Side-chain choices for a minibinder against molybdenum cofactor guanylyltransferase

The target is a bacterial molybdenum cofactor guanylyltransferase: MSELHGLILTGGRSKRMGQDKALMRLASKTLLESTHELLQECLKSVYVSIKEDQIGEPIRSKFKLIIDDYKQSGPIAGILSAHKAHLHSAWLVVACDMPSLDKRTLTDLISQRDVSFAATAFNSPKDNLPEPLCAIYEPEILSGVLKNPNLLPSKSPRDLLLQSRVKIIEIKNPPALENTNYPRDDLSEIES

The starting binder has 63 residues: MSERERRIREYYRLIRAAYRLLNAVEREHDARGGRSPVLAGIIEEIRAIIVRLLAAREAAKRE

Backbone model:
């Protein structure tokens, strides 16, 4: 069974927002620091995805890094960069914009991991689709995207899960998956 | 809301409906021990529909 690593997606800086969401503080710690601490309680190895222009940033520099120099933008680029660095590992991917994410949710996800599926993910209470940014990606689903990028033209991790055989689990603490009020690049959908 | 935005939202609605159907068929397939060739075929057809809807949504975004 492939070793499971943690990957924290710190997001790009939105020019419209002008803020680095990973460095937002909820209490005495940044969202990134809190998220890393949480994952480190559950996993042996935890990495933080950064863009090249974030190299040297003091908070991110405290952690093991995956440098996202992949040409495509968005969260999928960080995930694919991690996969390229560790081709045989699975990745528990979390965004750092879930301030209520807790250990029970992560341990539940890890305990229900099934490598016979391409991924393991929660059903999102927001739209009843798979939550892509608190999910386990097996190496084979990521290798498939590398081999044939035209299969994922949207470059969206949610679309990747939608087209794959995914083990869907029920969230026991729905607030754990709630994000900050900023839209994610690949999850900005208009609902009316 | 622009016509392009409306069509993108409609594709999103259709994708959600197809995914709900996929989940229901997968639950029935699992309940039968995962050995129904009919349900396995239907699952693959629904996945193909989802892929086509995702492609259509991407095409609408480029219009």
């Amino acid at each position: 069974m492939s070793e499971l690593h943690g990957l924290i997606l710190t997001g790009g800086r939105s020019k419209r927002m002008g803020q680095d969401k990973a460095l937002m503080r909820l209490a005495s710690k940044t969202l990134l620091e809190s998220t890393h601490e949480l994952l480190q309680e559950c996993l042996k190895s935890v990495y933080v995805s950064i863009k090249e222009d974030q190299i040297g940033e003091p908070i991110r520099s405290k952690f093991k890094l995956i440098i996202d120099d992949y040409k495509q933008s968005g969260p999928i680029a960080g995930i694919l960069s991690a996969h390229k660095a560790h081709l045989h590992s699975a990745w528990l991917v979390v965004a750092c914009d879930m301030p209520s994410l807790d250990k029970r949710t992560l341990t539940d996800l890890i305990s229900q991991r099934d490598v016979s599926f391409a991924a393991t993910a929660f059903n999102s209470p927001k739209d009843n689709l798979p939550e892509p940014l608190c999910a386990i990606y097996e190496p084979e689903i990521l290798s498939g995207v590398l081999k044939n990028p035209n299969l994922l033209p949207s470059k969206s991790p949610r679309d990747l899960l939608l087209q794959s055989r995914v083990k869907i689990i029920e969230i026991k603490n729905p607030p754990a998956l709630e994000n900050t009020n900023y839209p994610r690049d690949d999850l900005s959908e208009i609902e009316s | 809301m622009s016509e392009r935005e409306r069509r993108i939202r409609e594709y999103y609605r259709l994708i959600r409906a197809a995914y709900r159907l996929l989940n229901a068929v997968e639950r029935e397939h699992d309940a039968r021990g995962g050995r129904s060739p009919v349900l396995a075929g239907i699952i693959e057809e629904i996945r193909a529909i989802i892929v086509r809807l995702l492609a259509a949504r991407e095409a609408a975004k480029r219009e």

Two binder helices face the site. On helix 1, Tyr12, Arg16 and Tyr19 gather around target loop residue Leu129. Helix 2 lies against the target's helical Asp159, Leu162 and Gln163 and its loop residues Ser154 and Arg165.

All structures and outcomes here are computed predictions, unverified by measurement. Each candidate is compared with the parent sequence, the best design up to that point.

Problem: Determine whether predicted binding rises after mutating binder Arg16 to Asn.

Solution: Yes, it rises, and this candidate becomes the parent sequence. Arginine rests against target Leu129, which the shorter asparagine only grazes. The binder shifts, and its Leu54 leaves target Leu162. These lost contacts do not explain the gain.

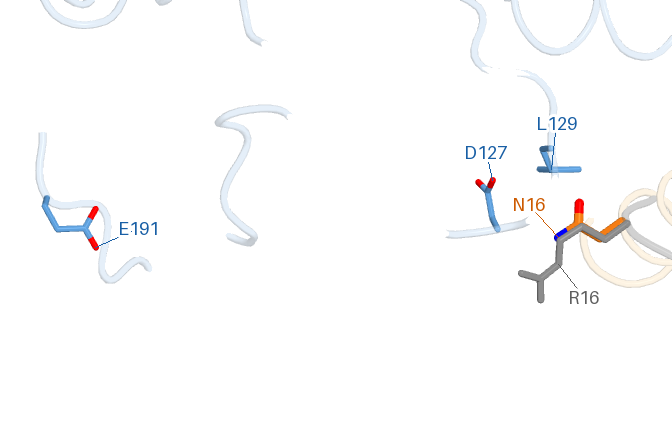
Binder Arg16 (gray) to Asn (orange), with target Asp127, Leu129 and Glu191 in blue. In every panel, a dashed line is a polar contact in that particular model; only those that persist from model to model count as bonds in the text.

Problem: Determine whether the binder's Asn16 to Ile variant retains, exceeds or falls short of the parent sequence's binding.

Solution: It is predicted to fall far short. Asparagine brushes target Leu129, but with isoleucine the binder has no reliable placement. Since asparagine also outranks arginine, a small polar residue may suit this spot.

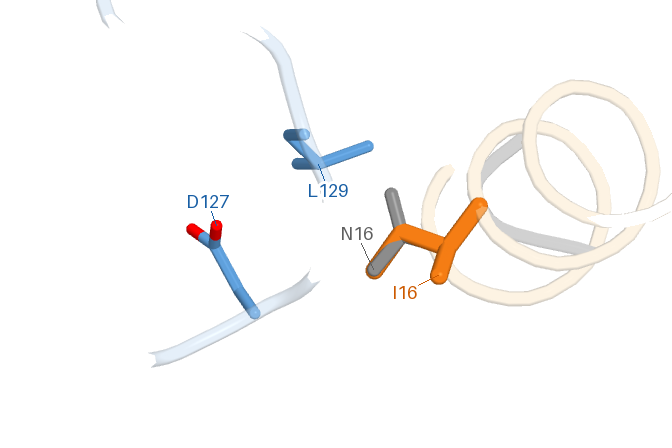
Binder Asn16 to Ile, laid onto the parent's pose, near target Asp127 and Leu129.

Problem: Does Ile15 to Met, on helix 1, strengthen the binder's hold on the target?

Solution: No, predicted binding gets much weaker. Isoleucine scarcely reaches target Leu162, yet the methionine candidate cannot be placed with confidence. So faint a contact leaves the drop unexplained.

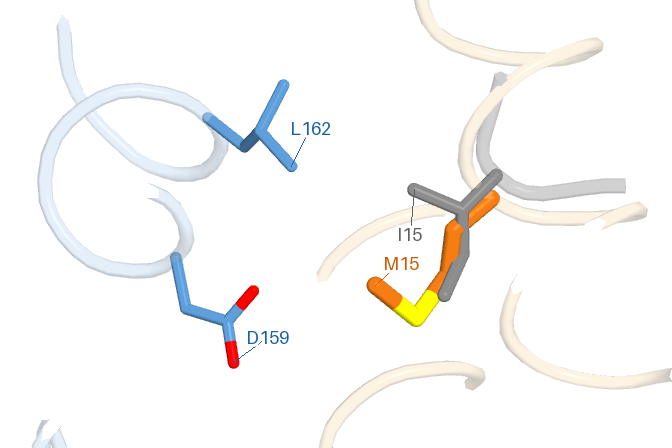
Binder Ile15 to Met, with target Asp159 and Leu162.

Problem: Does Tyr19 to Phe make the binder bind better?

Solution: No, it is predicted to bind worse. Both rings sit against target Leu129, Pro130 and Leu162, and phenylalanine adds target Ile168. The tyrosine hydroxyl seems to matter, though the contacts do not show why.

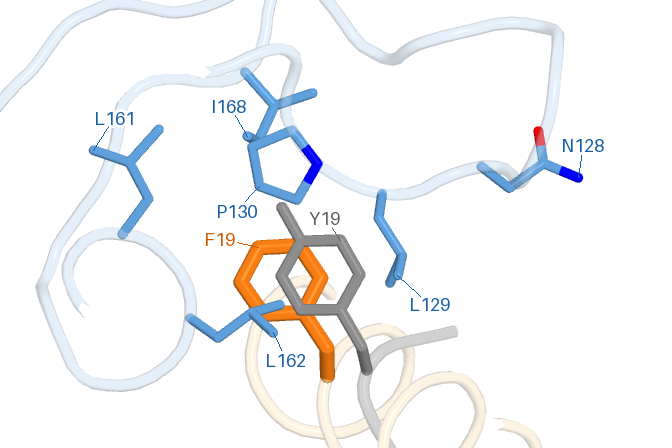
Binder Tyr19 to Phe, among target Leu129, Pro130, Leu162 and Ile168.

Problem: Indicate whether binder Arg27 to Phe, on helix 1, raises, lowers or preserves binding.

Solution: It lowers predicted binding sharply. Arginine only skims target Glu170, and phenylalanine leaves the binding mode uncertain. Losing a positive charge near that acid may contribute.

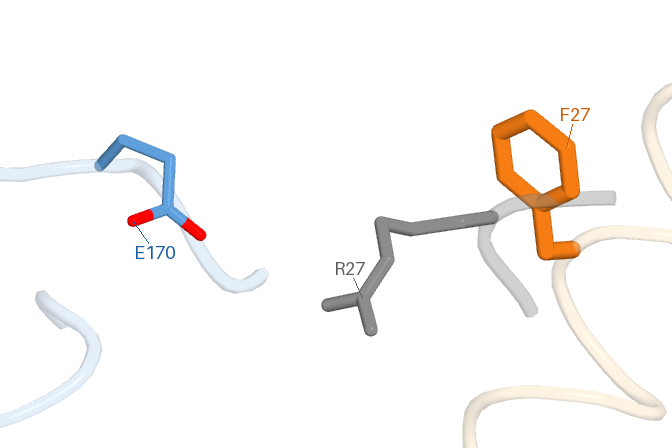
Binder Arg27 to Phe, beside target Glu170.

Problem: After mutating its Glu26 to Phe, how well does the binder bind?

Solution: Far better than before, by prediction, and the mutation is kept. Glutamate has no lasting partner at this helix 1 position, whereas phenylalanine lies against target Ser164 and Arg165, plausibly giving that loop a broad, flat surface to meet.

The binder also shifts. Its Asn16 gains a hydrogen bond to target Arg158, its Leu22 meets target Gln163, and its Asp30 forms a salt bridge with target Arg165. Binder Arg47 and Ile50 give up their contacts with target Arg165 and Leu162, respectively.

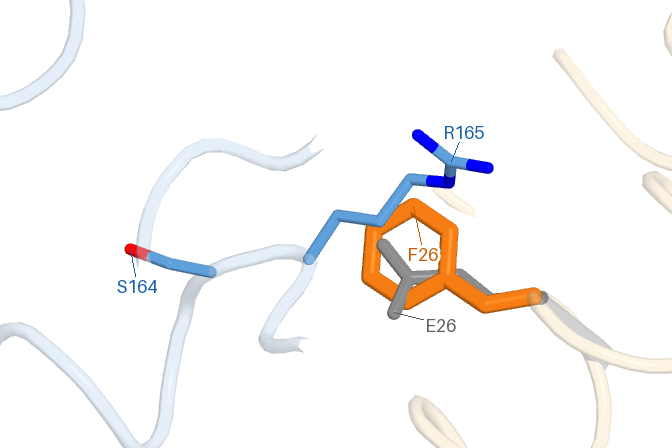
Binder Glu26 to Phe, with the old binder laid onto the new pose, beside target Ser164 and Arg165.

Problem: Determine whether binding rises after mutating binder Arg57 to Asp, on helix 2.

Solution: No, it is predicted to fall steeply. Arginine, although near the positive target Arg158, forms a salt bridge with target Asp159. Aspartate yields no dependable complex, probably because it sets one acid against another.

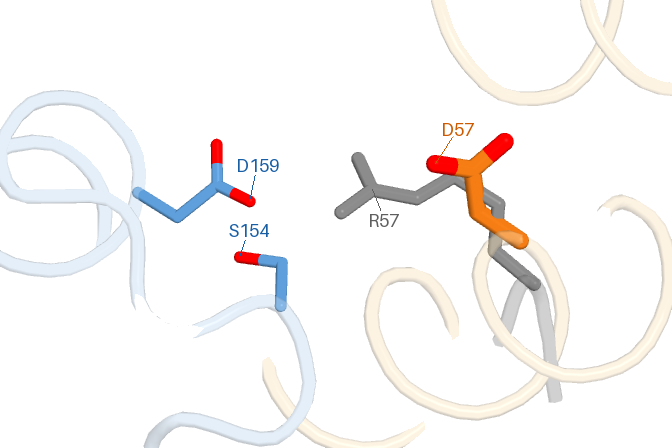
Binder Arg57 to Asp, with target Ser154 and Asp159.

Problem: Determine whether the binder's Ile50 to Lys variant retains, exceeds or falls short of the parent sequence's binding.

Solution: Its computed binding falls far short. Isoleucine on helix 2 presses against target Gln163, while the lysine candidate finds no convincing fit. A flexible, charged chain may be costly to enclose here.

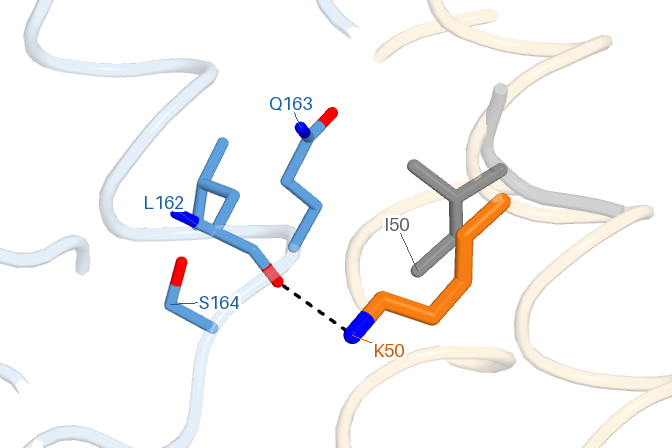
Binder Ile50 to Lys, near target Leu162, Gln163 and Ser164.

Problem: Does binder Phe26 to Tyr strengthen binding?

Solution: No, modelled binding weakens greatly. Phenylalanine covers target Ser164 and Arg165, but one added hydroxyl puts the whole placement in doubt. That group may lack room or a hydrogen-bonding partner.

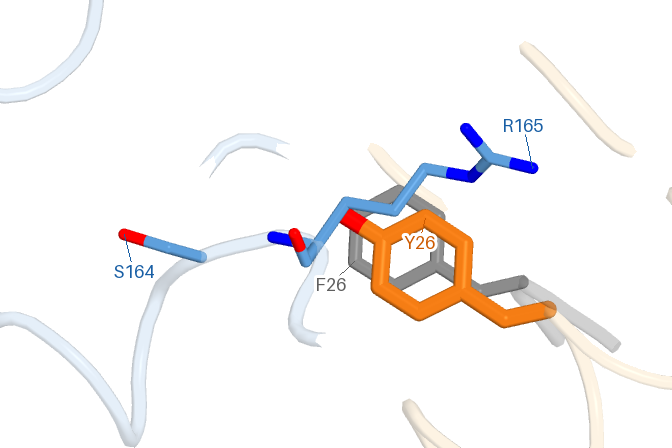
Binder Phe26 to Tyr, beside target Ser164 and Arg165.

Problem: Does Leu54 to Tyr, on helix 2, make the binder bind better?

Solution: No, it is expected to bind far worse. Leucine fits against target Pro153 and Asp159, and tyrosine gives no trustworthy arrangement. The ring may be too bulky.

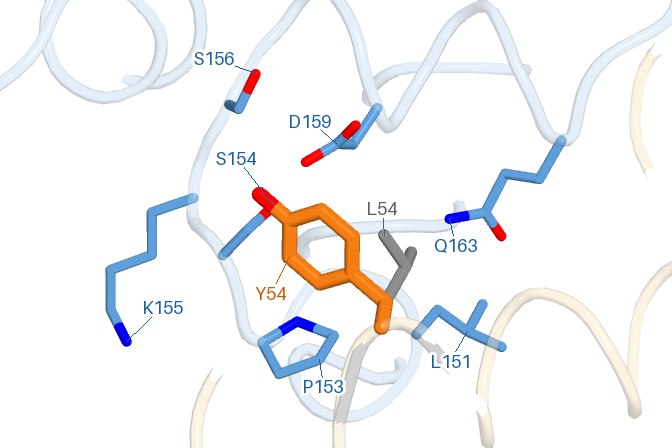
Binder Leu54 to Tyr, laid onto the parent's pose, near target Leu151, Pro153 and Asp159.

Problem: Indicate whether binder Leu22 to Phe, on helix 1, raises, lowers or preserves binding.

Solution: It greatly lowers predicted binding. Leucine leans on target Gln163, whereas with phenylalanine the binder's position is unresolved. A larger, rigid side chain may crowd this contact.

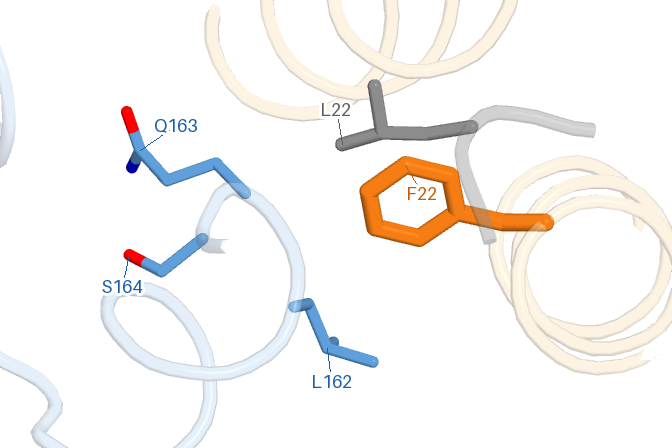
Binder Leu22 to Phe, with target Leu162, Gln163 and Ser164.

Problem: After mutating its Asn23 to Gln, how well does the binder bind?

Solution: It is predicted to bind better, and this candidate becomes the parent sequence. Asparagine makes no stable contact from helix 1. Glutamine hydrogen-bonds to the backbone of target Ser164, presumably because the extra methylene extends its reach. Binder Asn16 loses its hydrogen bond to target Arg158, but binder Arg57 also no longer sits near that like charge.

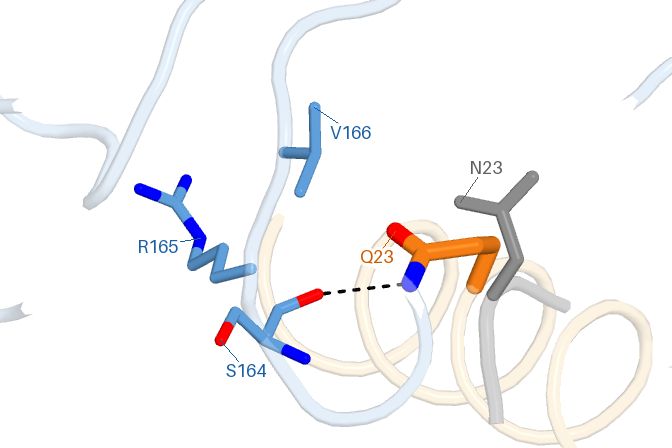
Binder Asn23 to Gln, with target Ser164, Arg165 and Val166.

Problem: Determine whether binding rises after mutating binder Leu54 to Tyr, now with Gln23 present.

Solution: No, predicted binding again falls steeply. Leucine still meets target Pro153 and Asp159, and tyrosine again leaves no credible fit. The new hydrogen bond does not appear to compensate.

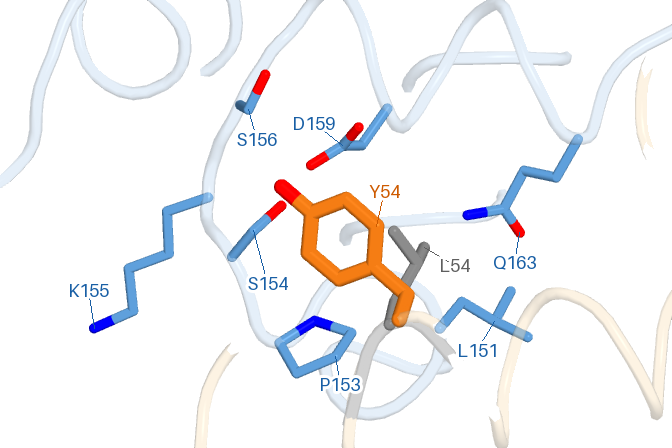
Binder Leu54 to Tyr, laid onto the parent's pose, near target Pro153, Ser154 and Asp159.

Problem: Determine whether the binder's Ile8 to Phe variant retains, exceeds or falls short of the parent sequence's binding.

Solution: It falls far short in predicted binding. Isoleucine on helix 1 contacts target Ile190, and phenylalanine reaches target Glu189 as well. Binder Tyr12 takes over from binder Asn16 against target Leu129. These changes do not readily explain so large a loss.

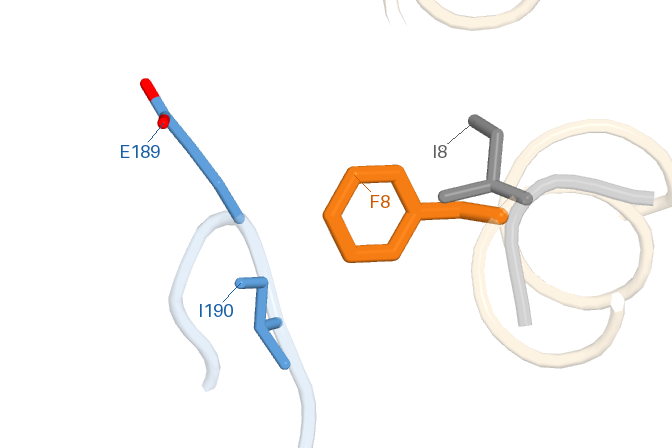
Binder Ile8 to Phe, beside target Glu189 and Ile190.

Problem: Does binder Glu58 to Ala, on helix 2, strengthen binding?

Solution: No, computed binding gets much weaker. Glutamate rests on target Pro153 and Ser154, close to the like charge of target Asp159. Alanine holds no steady contact, and binder Val51, Leu54 and Arg57 lose their links to target Leu151, Pro153 and Asp159, respectively. The packing apparently outweighs any repulsion.

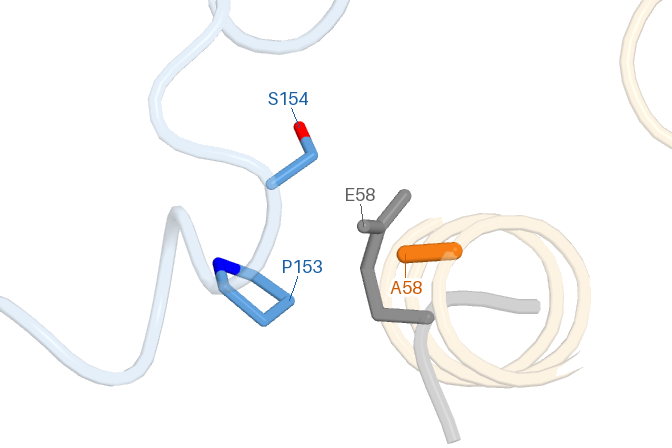
Binder Glu58 to Ala, with target Pro153 and Ser154.

Problem: Does Arg47 to Thr, on helix 2, make the binder bind better?

Solution: No, it is predicted to bind far worse. Arginine hydrogen-bonds to the backbone of target Gln163, a residue that threonine hardly reaches. Binder Val51 and Leu54 also part from target Leu151 and Pro153, suggesting that the bond steadies the helix against the target.

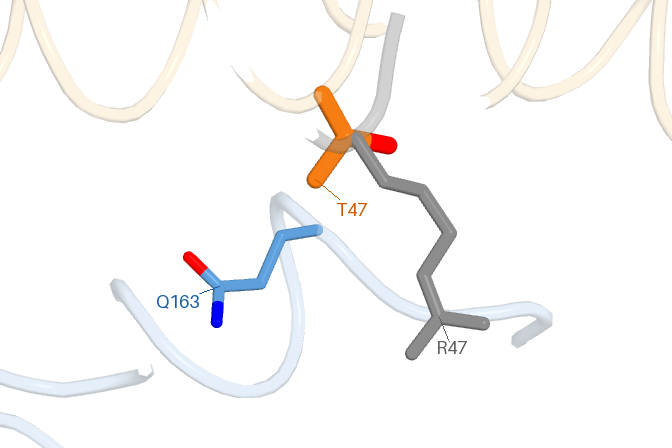
Binder Arg47 to Thr, beside target Gln163.

Problem: Indicate whether binder Leu22 to Ser raises, lowers or preserves binding.

Solution: It lowers predicted binding. Serine loses leucine's contact with target Gln163, and the binder shifts. Its Arg47 gains packing against target Gln163 and Ser164, and its Ile50 against target Leu162. However, binder Gln23 loses its hydrogen bond, and binder Phe26 and Asp30 both release target Arg165. With phenylalanine also disfavored, a medium-sized nonpolar residue seems to fit best.

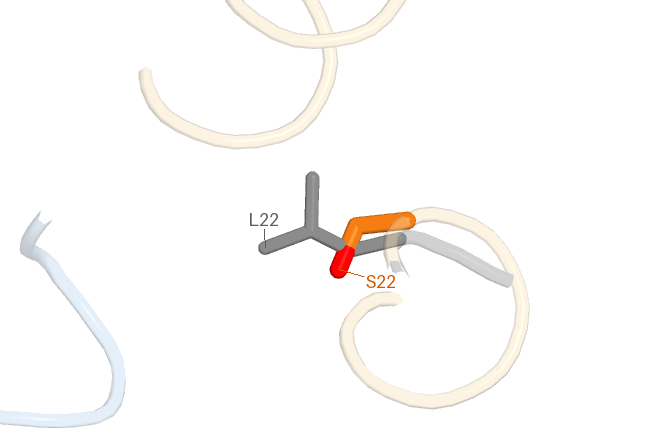
Binder Leu22 to Ser, with the old binder laid onto the new pose and no target residue close enough to draw.

The best design carries Arg16 to Asn, Glu26 to Phe and Asn23 to Gln. It has a confidently modelled interface and is predicted to bind far better than the start: MSERERRIREYYRLINAAYRLLQAVFREHDARGGRSPVLAGIIEEIRAIIVRLLAAREAAKRE

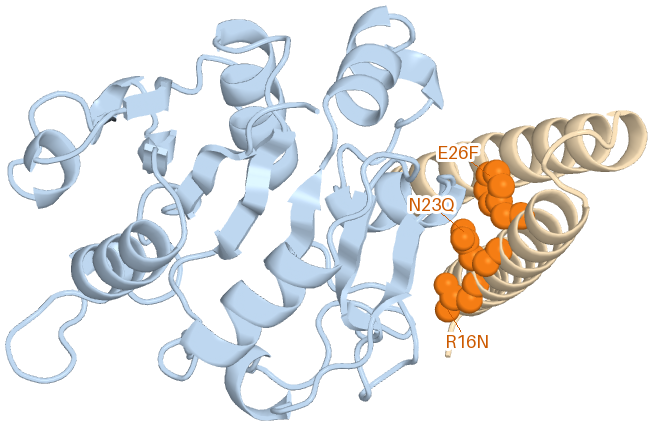
The final complex, with the target pale blue, the binder pale orange and the mutated side chains as orange spheres.

The predictions favor a binder that engages the target's Gln163 to Arg165 stretch from both helices. Helix 1 supplies an unsubstituted ring at Phe26, a long amide at Gln23, an aliphatic chain at Leu22 and an acid at Asp30, though that acid is not varied here. Helix 2 supplies a long hydrogen-bond donor at Arg47 and nonpolar packing at Ile50. Near target Leu129, the preferred binder residues are the small, polar Asn16 and the hydroxyl-bearing Tyr19. Around target Pro153 and Asp159, they are the aliphatic Leu54, the positive Arg57 and Glu58, which is long enough to pack.

The predictions disfavor aromatic rings at binder positions 8, 22, 27 and 54, and shortened side chains at 22, 47 and 58. They also argue against methionine at 15, isoleucine at 16, tyrosine at 26, lysine at 50 and charge reversal at 57.